# Binder design against bacterial chloramphenicol phosphotransferase

Target sequence: MKAQSVAIVLNGASSAGKSSIAKAIQRLSSVPVLHASLDAFTDMFDWAAIGDESIRRECHSVGVANFHATLPLLASSRFPVVVDHVFEQHAWFEACRDSLKAKHTLFIGVRCPLSVLEQRERARGDRRIGLARWQFARVYQDKPYALEVDTSELTPNECAMSILRFASDAANG

Starting minibinder sequence: MTLREWFVKNVNKNLSEKQLRYLLDEFSSFLMWESLPDSEGYSSSGKGSGTYRSYEDFSDEELIELLKKFLAEQ

Backbone model:
């Protein structure tokens, strides 16, 4: 009988559906799952109060670094963790991987065609236009995905079930 | 021409593949941040109003000036 805690890392461009999948994983899992979101850490700053672009970049770097530094703690319980990330830089992938080195970690590519990402970006209204395009070219390169899901083809529940099934198989095999 | 090709052409030639990867990632991020118009409504996740300029919308002169600014900050 095997009861290993797993880390599931969702990587994808803005508007790909990572948050919806993470929430679906939490709902569909047979055990509680911790949702660790990069956005939750970067949103700790009051961005509207910062006028200097150089300072904004520095604050963003601090948020990313704090997220990676905190991940070992967030993943330290017996409960699985789903990490909601966007690997704009290869160094962020390396830091995330290293932070989770004590866990069985599955990297999941959350794919979506760029045209669909841009349509979703416009429809959401809460994201600047063009963010997904900047991320799309950089986010997916050279990452060892255990599984990829396409959110233009699958619902969040379907993606979550596929990921949970894959994670269960990997833990037993 | 891609941003990677442009960057290699315009930056110091003595970069290993790893150094190029890291520096290009940092420059790409810098350029994305600079691609926002001056705006008061801003967030770390790209939340807010406004439109990022695409890489293709920058003139060569703009890119060279931004590269100089980037390198001065390194």
């Amino acid at each position: 009988m095997k009861a290993q805690s797993v880390a599931i890392v969702l990587n994808g461009a803005s508007s790909a559906g990572k948050s919806s999948i993470a929430k679906a994983i939490q709902r569909l899992s047979s055990v509680p799952v911790l949702h660790a979101s990069l956005d939750a850490f970067t949103d700790m700053f009051d961005w509207a109060a910062i006028g200097d672009e150089s300072i904004r970049r520095e604050c963003h770097s601090v948020g990313v670094a704090n997220f990676h530094a905190t991940l070992p703690l967030l993943a330290s319980s017996r409960f699985p963790v789903v990490v909601d990330h966007v690997f704009e830089q290869h160094a962020w992938f390396e830091a995330c991987r290293d932070s989770l080195k004590a866990k069985h970690t599955l990297f999941i590519g959350v794919r979506c065609p760029l045209s669909v990402l841009e349509q979703r970006e416009r429809a959401r209204g809460d994201r600047r236009i063009g963010l997904a395009r900047w991320q799309f070219a950089r986010v997916y390169q050279d990452k060892p995905y255990a599984l990829e899901v396409d959110t233009s083809e699958l619902t969040p529940n379907e993606c979550a079930m596929s990921i949970l099934r894959f994670a269960s198989d990997a833990a037993n095999g | 021409m891609t941003l990677r090709e442009w960057f290699v052409k315009n930056v110091n030639k003595n970069l290993s593949e790893k150094q190029l990867r890291y520096l290009l990632d940092e420059f790409s991020s810098f350029l994305m941040w600079e691609s926002l118009p001056d705006s008061e409504g801003y967030s770390s996740s790209g939340k807010g109003s406004g439109t990022y300029r695409s890489y293709e919308d920058f003139s060569d002169e703009e890119l060279i000036e931004l590269l100089k600014k980037f390198l001065a900050e390194q």

Every structure and every binding outcome described here comes from computational prediction rather than measurement.

## 1. Phe30→Tyr, Thr51→Val and Ser54→Pro

With Phe30→Tyr, Thr51→Val and Ser54→Pro, the binder is predicted to bind more weakly than the starting design, which stays in place. Originally, Phe30 in the binder's second helix rests against target Arg57. In the binder's long loop, Thr51 lies against target Ile129, and Ser54 grazes target Arg133 and Trp134. The variant has no reliable docked model, so its contacts are unknown. Proline may restrict the loop's shape, but any of the three changes could be responsible.

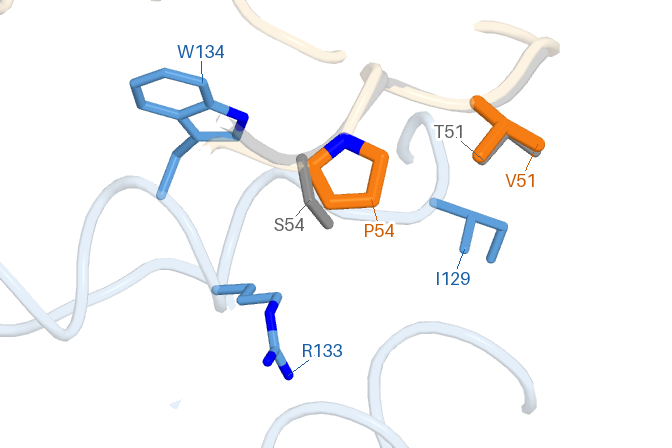
Thr51→Val and Ser54→Pro near target Ile129, Arg133 and Trp134, with old side chains in gray, new ones in orange and target residues in blue. Dashes in these pictures mark polar contacts in a single prediction; a bond that most other predictions lack is treated as absent in the text.

## 2. Arg21→Ile and Phe30→Leu

The pair Arg21→Ile and Phe30→Leu is computed to be strongly unfavorable and is dropped. Binder Arg21, in the second helix, lies against target His90 and Asp142, forming a hydrogen bond with the first and a salt bridge with the second. An isoleucine side chain can do neither, and leucine at 30 offers target Arg57 no aromatic face. Both losses are plausible causes, though the variant cannot be placed on the target with confidence and the two are not separated.

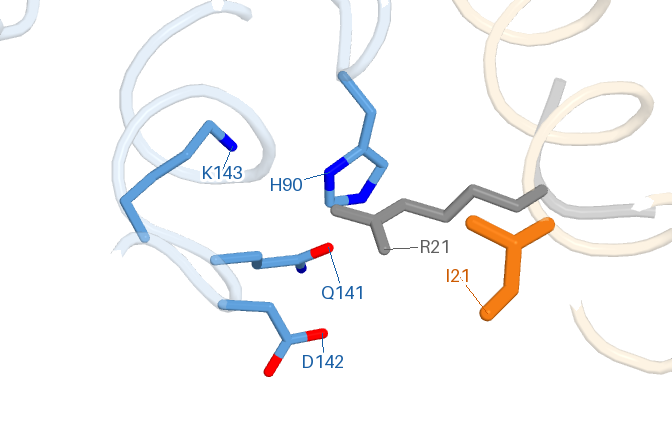
Arg21→Ile with target His90, Gln141, Asp142 and Lys143.

## 3. Ser29→Gln and Ser54→Gln

The variant carrying Ser29→Gln and Ser54→Gln is predicted to bind more tightly and becomes the best design so far. Both serines only skim the target. From the second helix, Gln29 now hydrogen bonds to target Glu88 and Gln89 and leans on Trp92. From the loop, Gln54 hydrogen bonds to the backbone of target Gly130 and lies against Arg133. Binder Tyr22 also gains contacts with target Ala91 and Glu94. Glutamine seems to span gaps that serine is too short to cross, although each change's share of the gain is unknown.

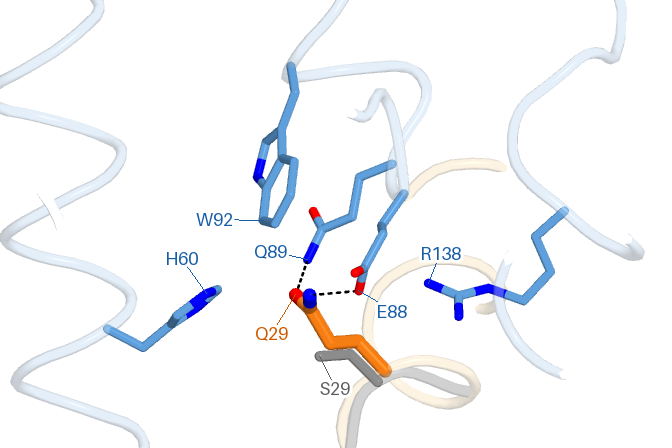
Ser29→Gln with target His60, Glu88, Gln89, Trp92 and Arg138.

## 4. Trp33→Met

Trp33→Met is computed to be unfavorable and is not kept. In the binder's second helix, Trp33 sits against target Arg56, Arg57 and His60, and methionine reaches the same three residues. A few contacts even appear elsewhere, including a hydrogen bond from binder Ser28 to target Arg138. The contacts do not explain this result.

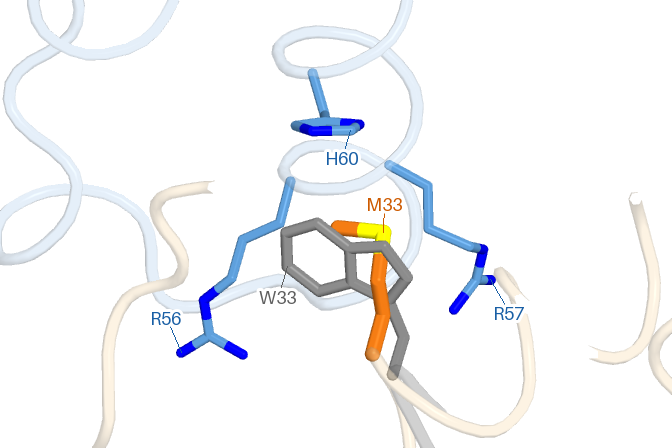
Trp33→Met with target Arg56, Arg57 and His60.

## 5. Met32→Leu and Arg53→Met

Weaker binding is predicted for Met32→Leu together with Arg53→Met, so neither is retained. Binder Met32 touches target Leu131 and Trp134, whereas the shorter, branched leucine reaches only Trp134. In the binder's loop, the backbone of Arg53 hydrogen bonds to target Trp134, while Met53 makes no lasting contact. Binder Leu31 and Ser35 also come away from that tryptophan, and Ser28 from target Arg138. The two changes together appear to loosen the fit around target Trp134.

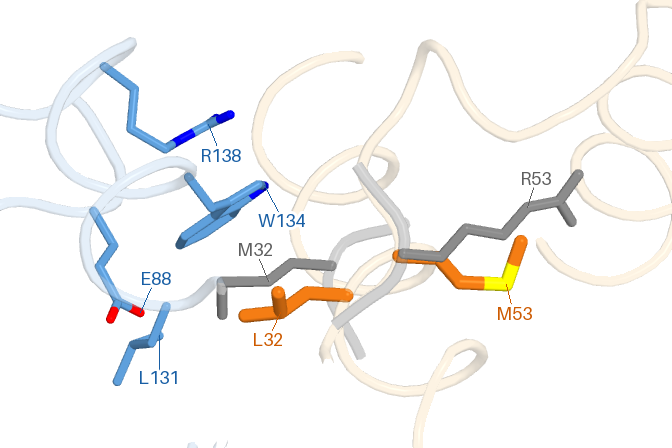
Met32→Leu and Arg53→Met with target Glu88, Leu131, Trp134 and Arg138.

## 6. Gln29→Gly, Leu36→Val and Gln54→Ser

Combining Gln29→Gly, Leu36→Val and Gln54→Ser gives a binder predicted to bind much more weakly, and it is set aside. No dependable model of the complex emerges. The variant removes both glutamines added in variant 3 and shortens binder Leu36, a loop residue that rests on target Arg128. Glycine cannot make the side-chain hydrogen bonds to target Glu88 and Gln89, and it tends to destabilize helices. The loss may well be cumulative.

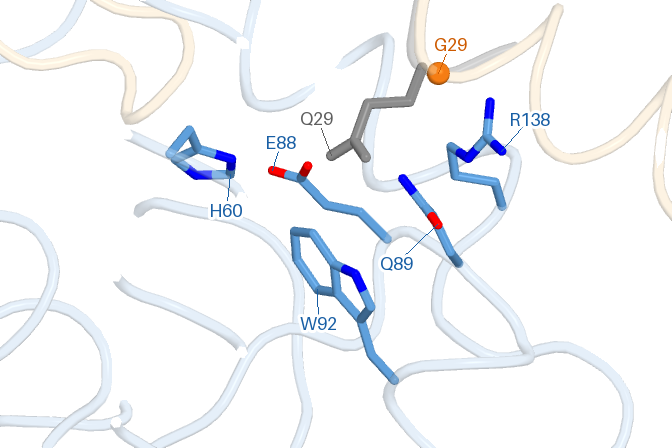
Gln29→Gly with target His60, Glu88, Gln89, Trp92 and Arg138.

## 7. Leu31→Ser, Gly48→Asp and Tyr52→His

Leu31→Ser, Gly48→Asp and Tyr52→His are together computed to be highly unfavorable and are discarded. In the best design so far, Leu31 touches target Trp134, and Gly48 makes backbone hydrogen bonds with target Asp126 and Arg128. Binder Tyr52 nestles among target Arg128, Gly130, Leu131 and Trp134, and pairs its backbone with Ile129.

The variant's position on the target is uncertain, so explanations are tentative. Serine and histidine bring polarity to a largely nonpolar patch. Aspartate at 48 removes glycine's backbone freedom and could put a negative charge beside target Asp126.

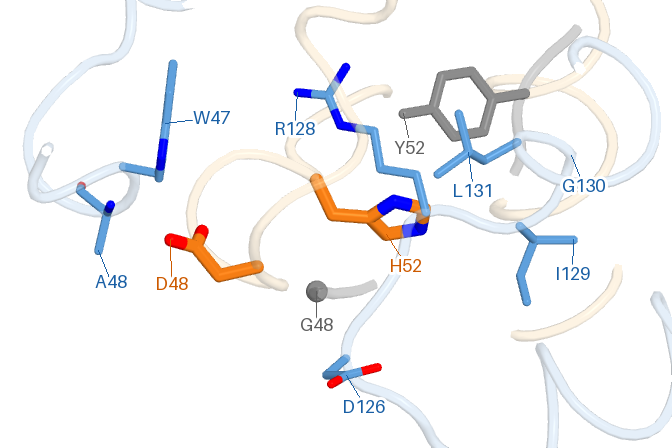
Gly48→Asp and Tyr52→His with target Trp47, Ala48, Asp126, Arg128, Ile129, Gly130 and Leu131.

## 8. Ser28→Asp, Ser49→Thr and Tyr52→Val

Tighter binding is predicted for Ser28→Asp, Ser49→Thr and Tyr52→Val, and all three are carried forward. Binder Ser28 simply touches target Arg138, whereas Asp28 forms a salt bridge with it and also meets Trp134. Binder Val52 keeps all of the tyrosine's partners, so an aromatic ring seems unnecessary there. Binder Thr49 only brushes target Arg128, to which the Ser49 backbone was hydrogen bonded.

Elsewhere, binder Glu26 gains a hydrogen bond to target Gln89, and Tyr22 loses its contacts. The new charge pair is an attractive explanation, but it is not tested alone.

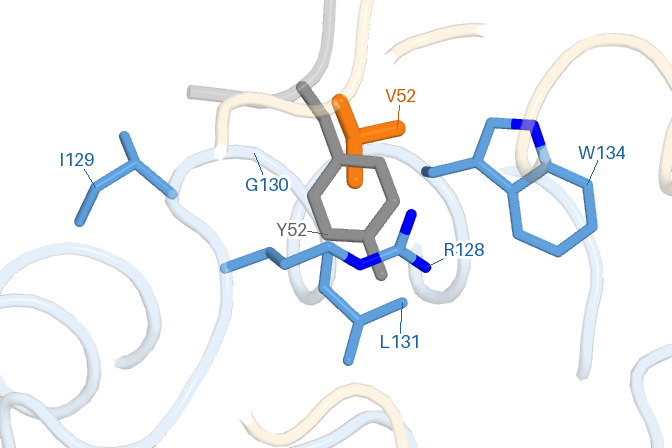
Tyr52→Val with target Arg128, Ile129, Gly130, Leu131 and Trp134.

## 9. Phe30→Met and Glu73→Met

Phe30→Met with Glu73→Met leaves predicted binding essentially unchanged, and the best design so far stands. Binder Met30 lies against target Arg57, as phenylalanine does. In the binder's third helix, Met73 gives up the glutamate's salt bridge to that arginine and hardly reaches it. Binder Glu34 loses its own bridge to target Arg57, and Trp33 parts from target Glu53. These salt bridges may contribute little, as is common for exposed ones, unless Met30 compensates for their loss.

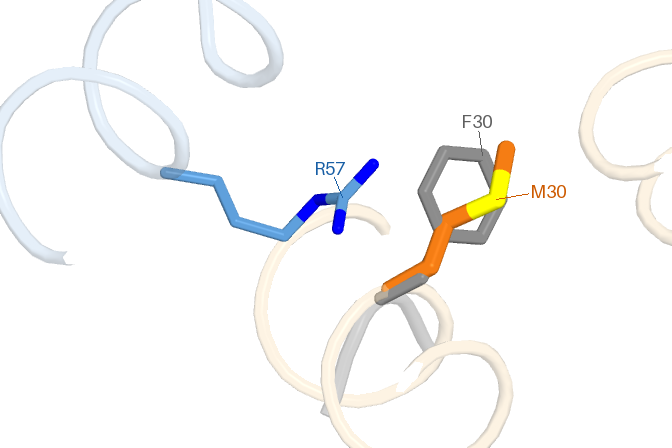
Phe30→Met with target Arg57.

## 10. Ser39→Gly and Val52→Ile

The loop changes Ser39→Gly and Val52→Ile are computed to be favorable, giving a new best design so far. Binder Ser39 has no persistent contact at this stage, and Gly39 only grazes target Gly51 and Arg56. Binder Ile52 has the same partners as valine. Binder Tyr22 regains target Ala91 and Glu94, while Glu26 loses its hydrogen bond to target Gln89. Isoleucine's extra carbon may fill the patch by target Leu131 and Trp134 better, or glycine may let the loop settle; the contacts cannot distinguish these ideas.

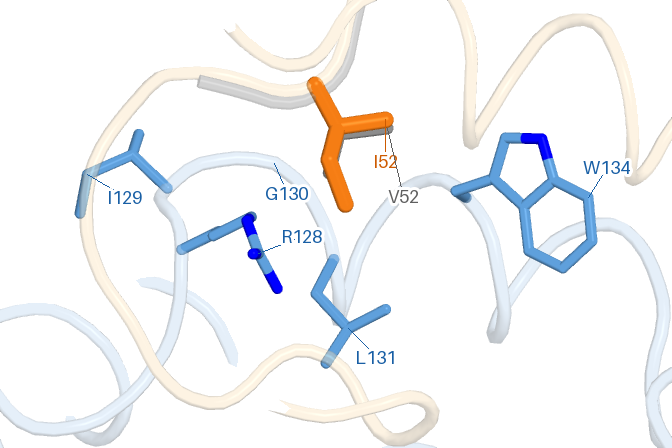
Val52→Ile with target Arg128, Ile129, Gly130, Leu131 and Trp134.

## 11. Glu34→Leu and Glu73→Arg

With Glu34→Leu and Glu73→Arg, the design is predicted to bind more weakly, so both glutamates stay. Each forms a salt bridge with target Arg57. Binder Leu34 instead touches target Glu53, and Arg73 puts a positive charge close to target Arg57. The backbone hydrogen bond from binder Lys47 to target Arg128 also disappears, although Asp28 and Gln29 gain contacts. Since variant 9 loses both bridges at no apparent cost, charge repulsion or the leucine itself is a likelier cause than the missing bridges alone.

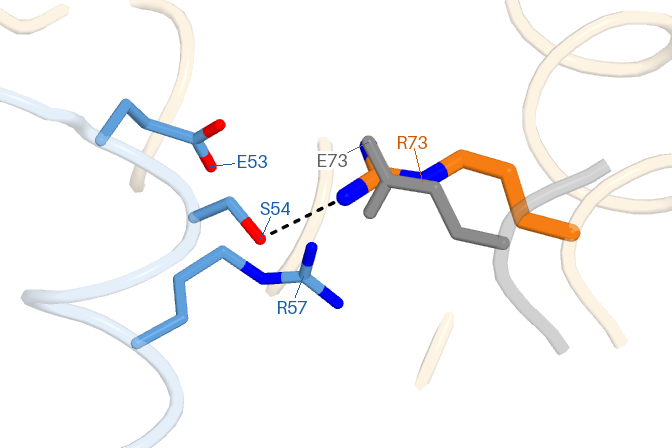
Glu73→Arg with target Glu53, Ser54 and Arg57.

## 12. Phe30→Pro

On its own, Phe30→Pro is computed to be very unfavorable and is rejected. Proline scarcely reaches target Arg57, against which the phenylalanine rests. Binder Gln29 also loses its hydrogen bond to target Gln89, and the Thr49 backbone loses one to target Arg128. Proline lacks the backbone NH that a helix needs, so it probably distorts the second helix as well as removing a contact. Methionine, which suits helices and still reaches the arginine, is tolerated here in variant 9.

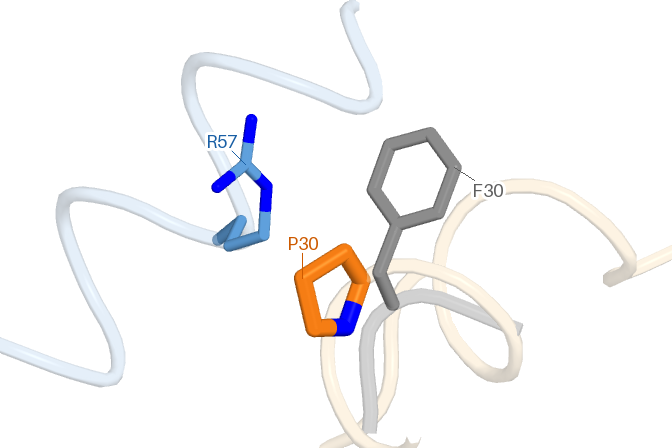
Phe30→Pro with target Arg57.

## 13. Leu36→Phe, Lys47→Tyr and Gln54→Asn

The variant with Leu36→Phe, Lys47→Tyr and Gln54→Asn is predicted to bind more weakly and goes no further. Binder Phe36 touches target Arg128 just as leucine does. Binder Tyr47 lies against target Gly125 and Asp126 but lacks the lysine's backbone hydrogen bond to Arg128. The shorter Asn54 leaves target Gly130 and Arg133 and hydrogen bonds to Arg138. Binder Tyr22 again loses its contacts, while Glu26 regains target Gln89. The new contacts apparently fail to make up for those lost, which include two hydrogen bonds to the target's Arg128–Gly130 stretch.

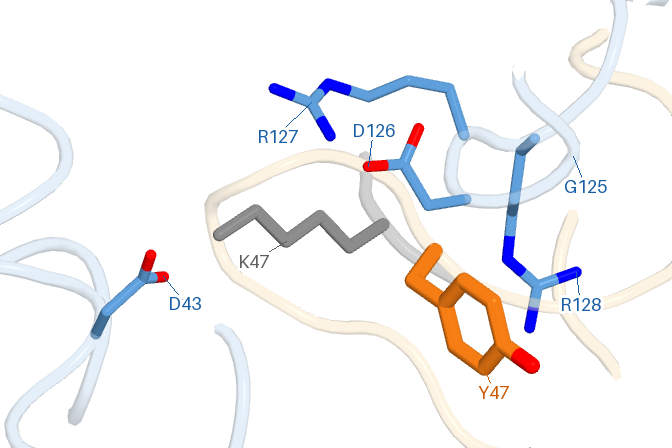
Lys47→Tyr with target Asp43, Gly125, Asp126, Arg127 and Arg128.

## 14. Trp33→Met

Made on the current background, Trp33→Met is predicted to bind more tightly and joins the best design so far. Binder Trp33 touches target Glu53, Arg56, Arg57 and His60, while Met33 keeps only Arg57. In the binder's loop, Ser43 gains a hydrogen bond to target Asp39, and Ser44 trades target Trp47 for Val86. Binder Asp28 gains contact with target Trp134.

The same change is unfavorable in variant 4, before positions 28, 39, 49 and 52 were altered. One possibility is that the smaller side chain helps only when the loop can shift to use the space, perhaps aided by Gly39.

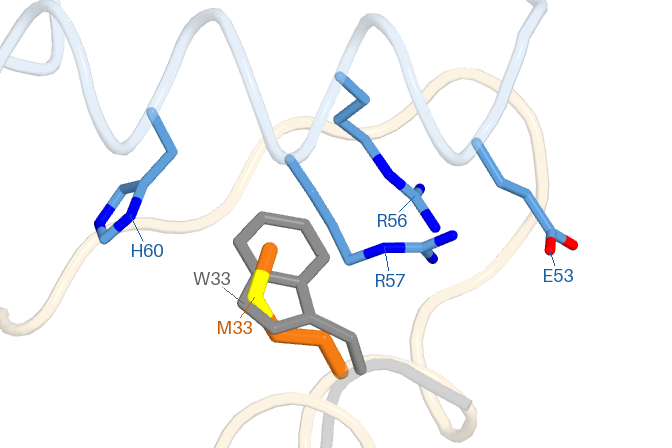
Trp33→Met with target Glu53, Arg56, Arg57 and His60.

## 15. Ser45→Tyr

Ser45→Tyr is computed to be unfavorable, and serine is kept. In the binder's loop, Ser45 hydrogen bonds through its backbone to target Ser14, Asp39 and Arg127, and through its hydroxyl to Asp39. Tyr45 abandons this network to lie against target His60 and Glu88 and hydrogen bond to the latter. Binder Tyr42 loses those very contacts, though Lys47 gains a salt bridge to target Asp43. The ring seems too large for the serine's site and displaces a tyrosine already serving the neighboring one.

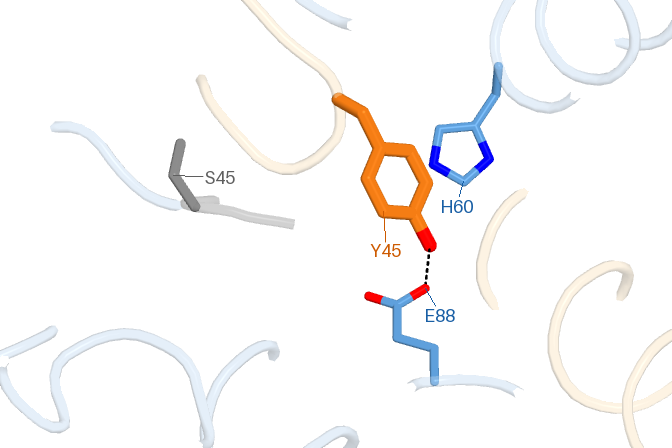
Ser45→Tyr with target His60 and Glu88, with the old binder superimposed on the new pose.

## The final design

The best design overall is variant 14. It is predicted to bind much more tightly than the starting design, with a confidently modelled interface, and carries Ser28→Asp, Ser29→Gln, Trp33→Met, Ser39→Gly, Ser49→Thr, Tyr52→Ile and Ser54→Gln.

Final sequence: MTLREWFVKNVNKNLSEKQLRYLLDEFDQFLMMESLPDGEGYSSSGKGTGTIRQYEDFSDEELIELLKKFLAEQ

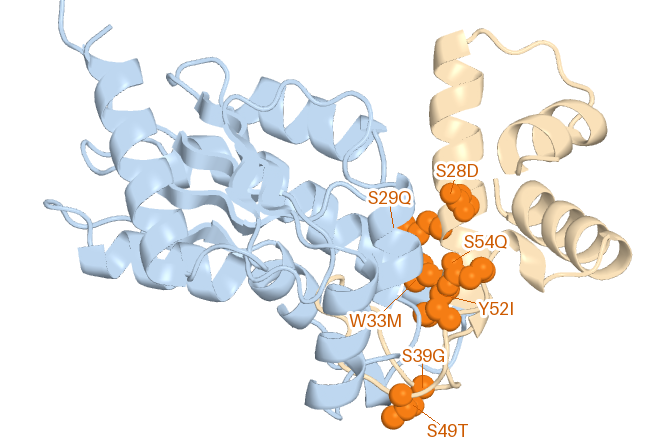
The final complex, with the target in pale blue, the binder in pale orange and side chains that differ from the start as orange spheres.

## What the predictions favor

Along the binder's second helix, the predictions favor polar side chains matched to their partners: Arg21 for target His90 and Asp142, Asp28 for target Arg138, and Gln29 for target Glu88 and Gln89. They also favor Met32 against target Trp134, and phenylalanine or methionine at 30 against target Arg57. Methionine at 33 is preferred only in the later background.

In the binder's loop, the models favor backbone hydrogen bonds from positions 46–50 and 52 to target Asp126, Arg128 and Ile129, with glycines retained at 46, 48 and 50. Position 45 suits a small polar residue beside target Asp39, leaving target His60 and Glu88 to Tyr42. Position 52 suits a branched nonpolar side chain near target Leu131 and Trp134, and glutamine at 54 reaches the backbone of target Gly130.

The clearest things to avoid are proline at 30 and a bulky ring at 45. Evidence from combined changes also argues against arginine at 73, polar replacements at 31 and 52, and shortening the side chains at 21, 29 and 54.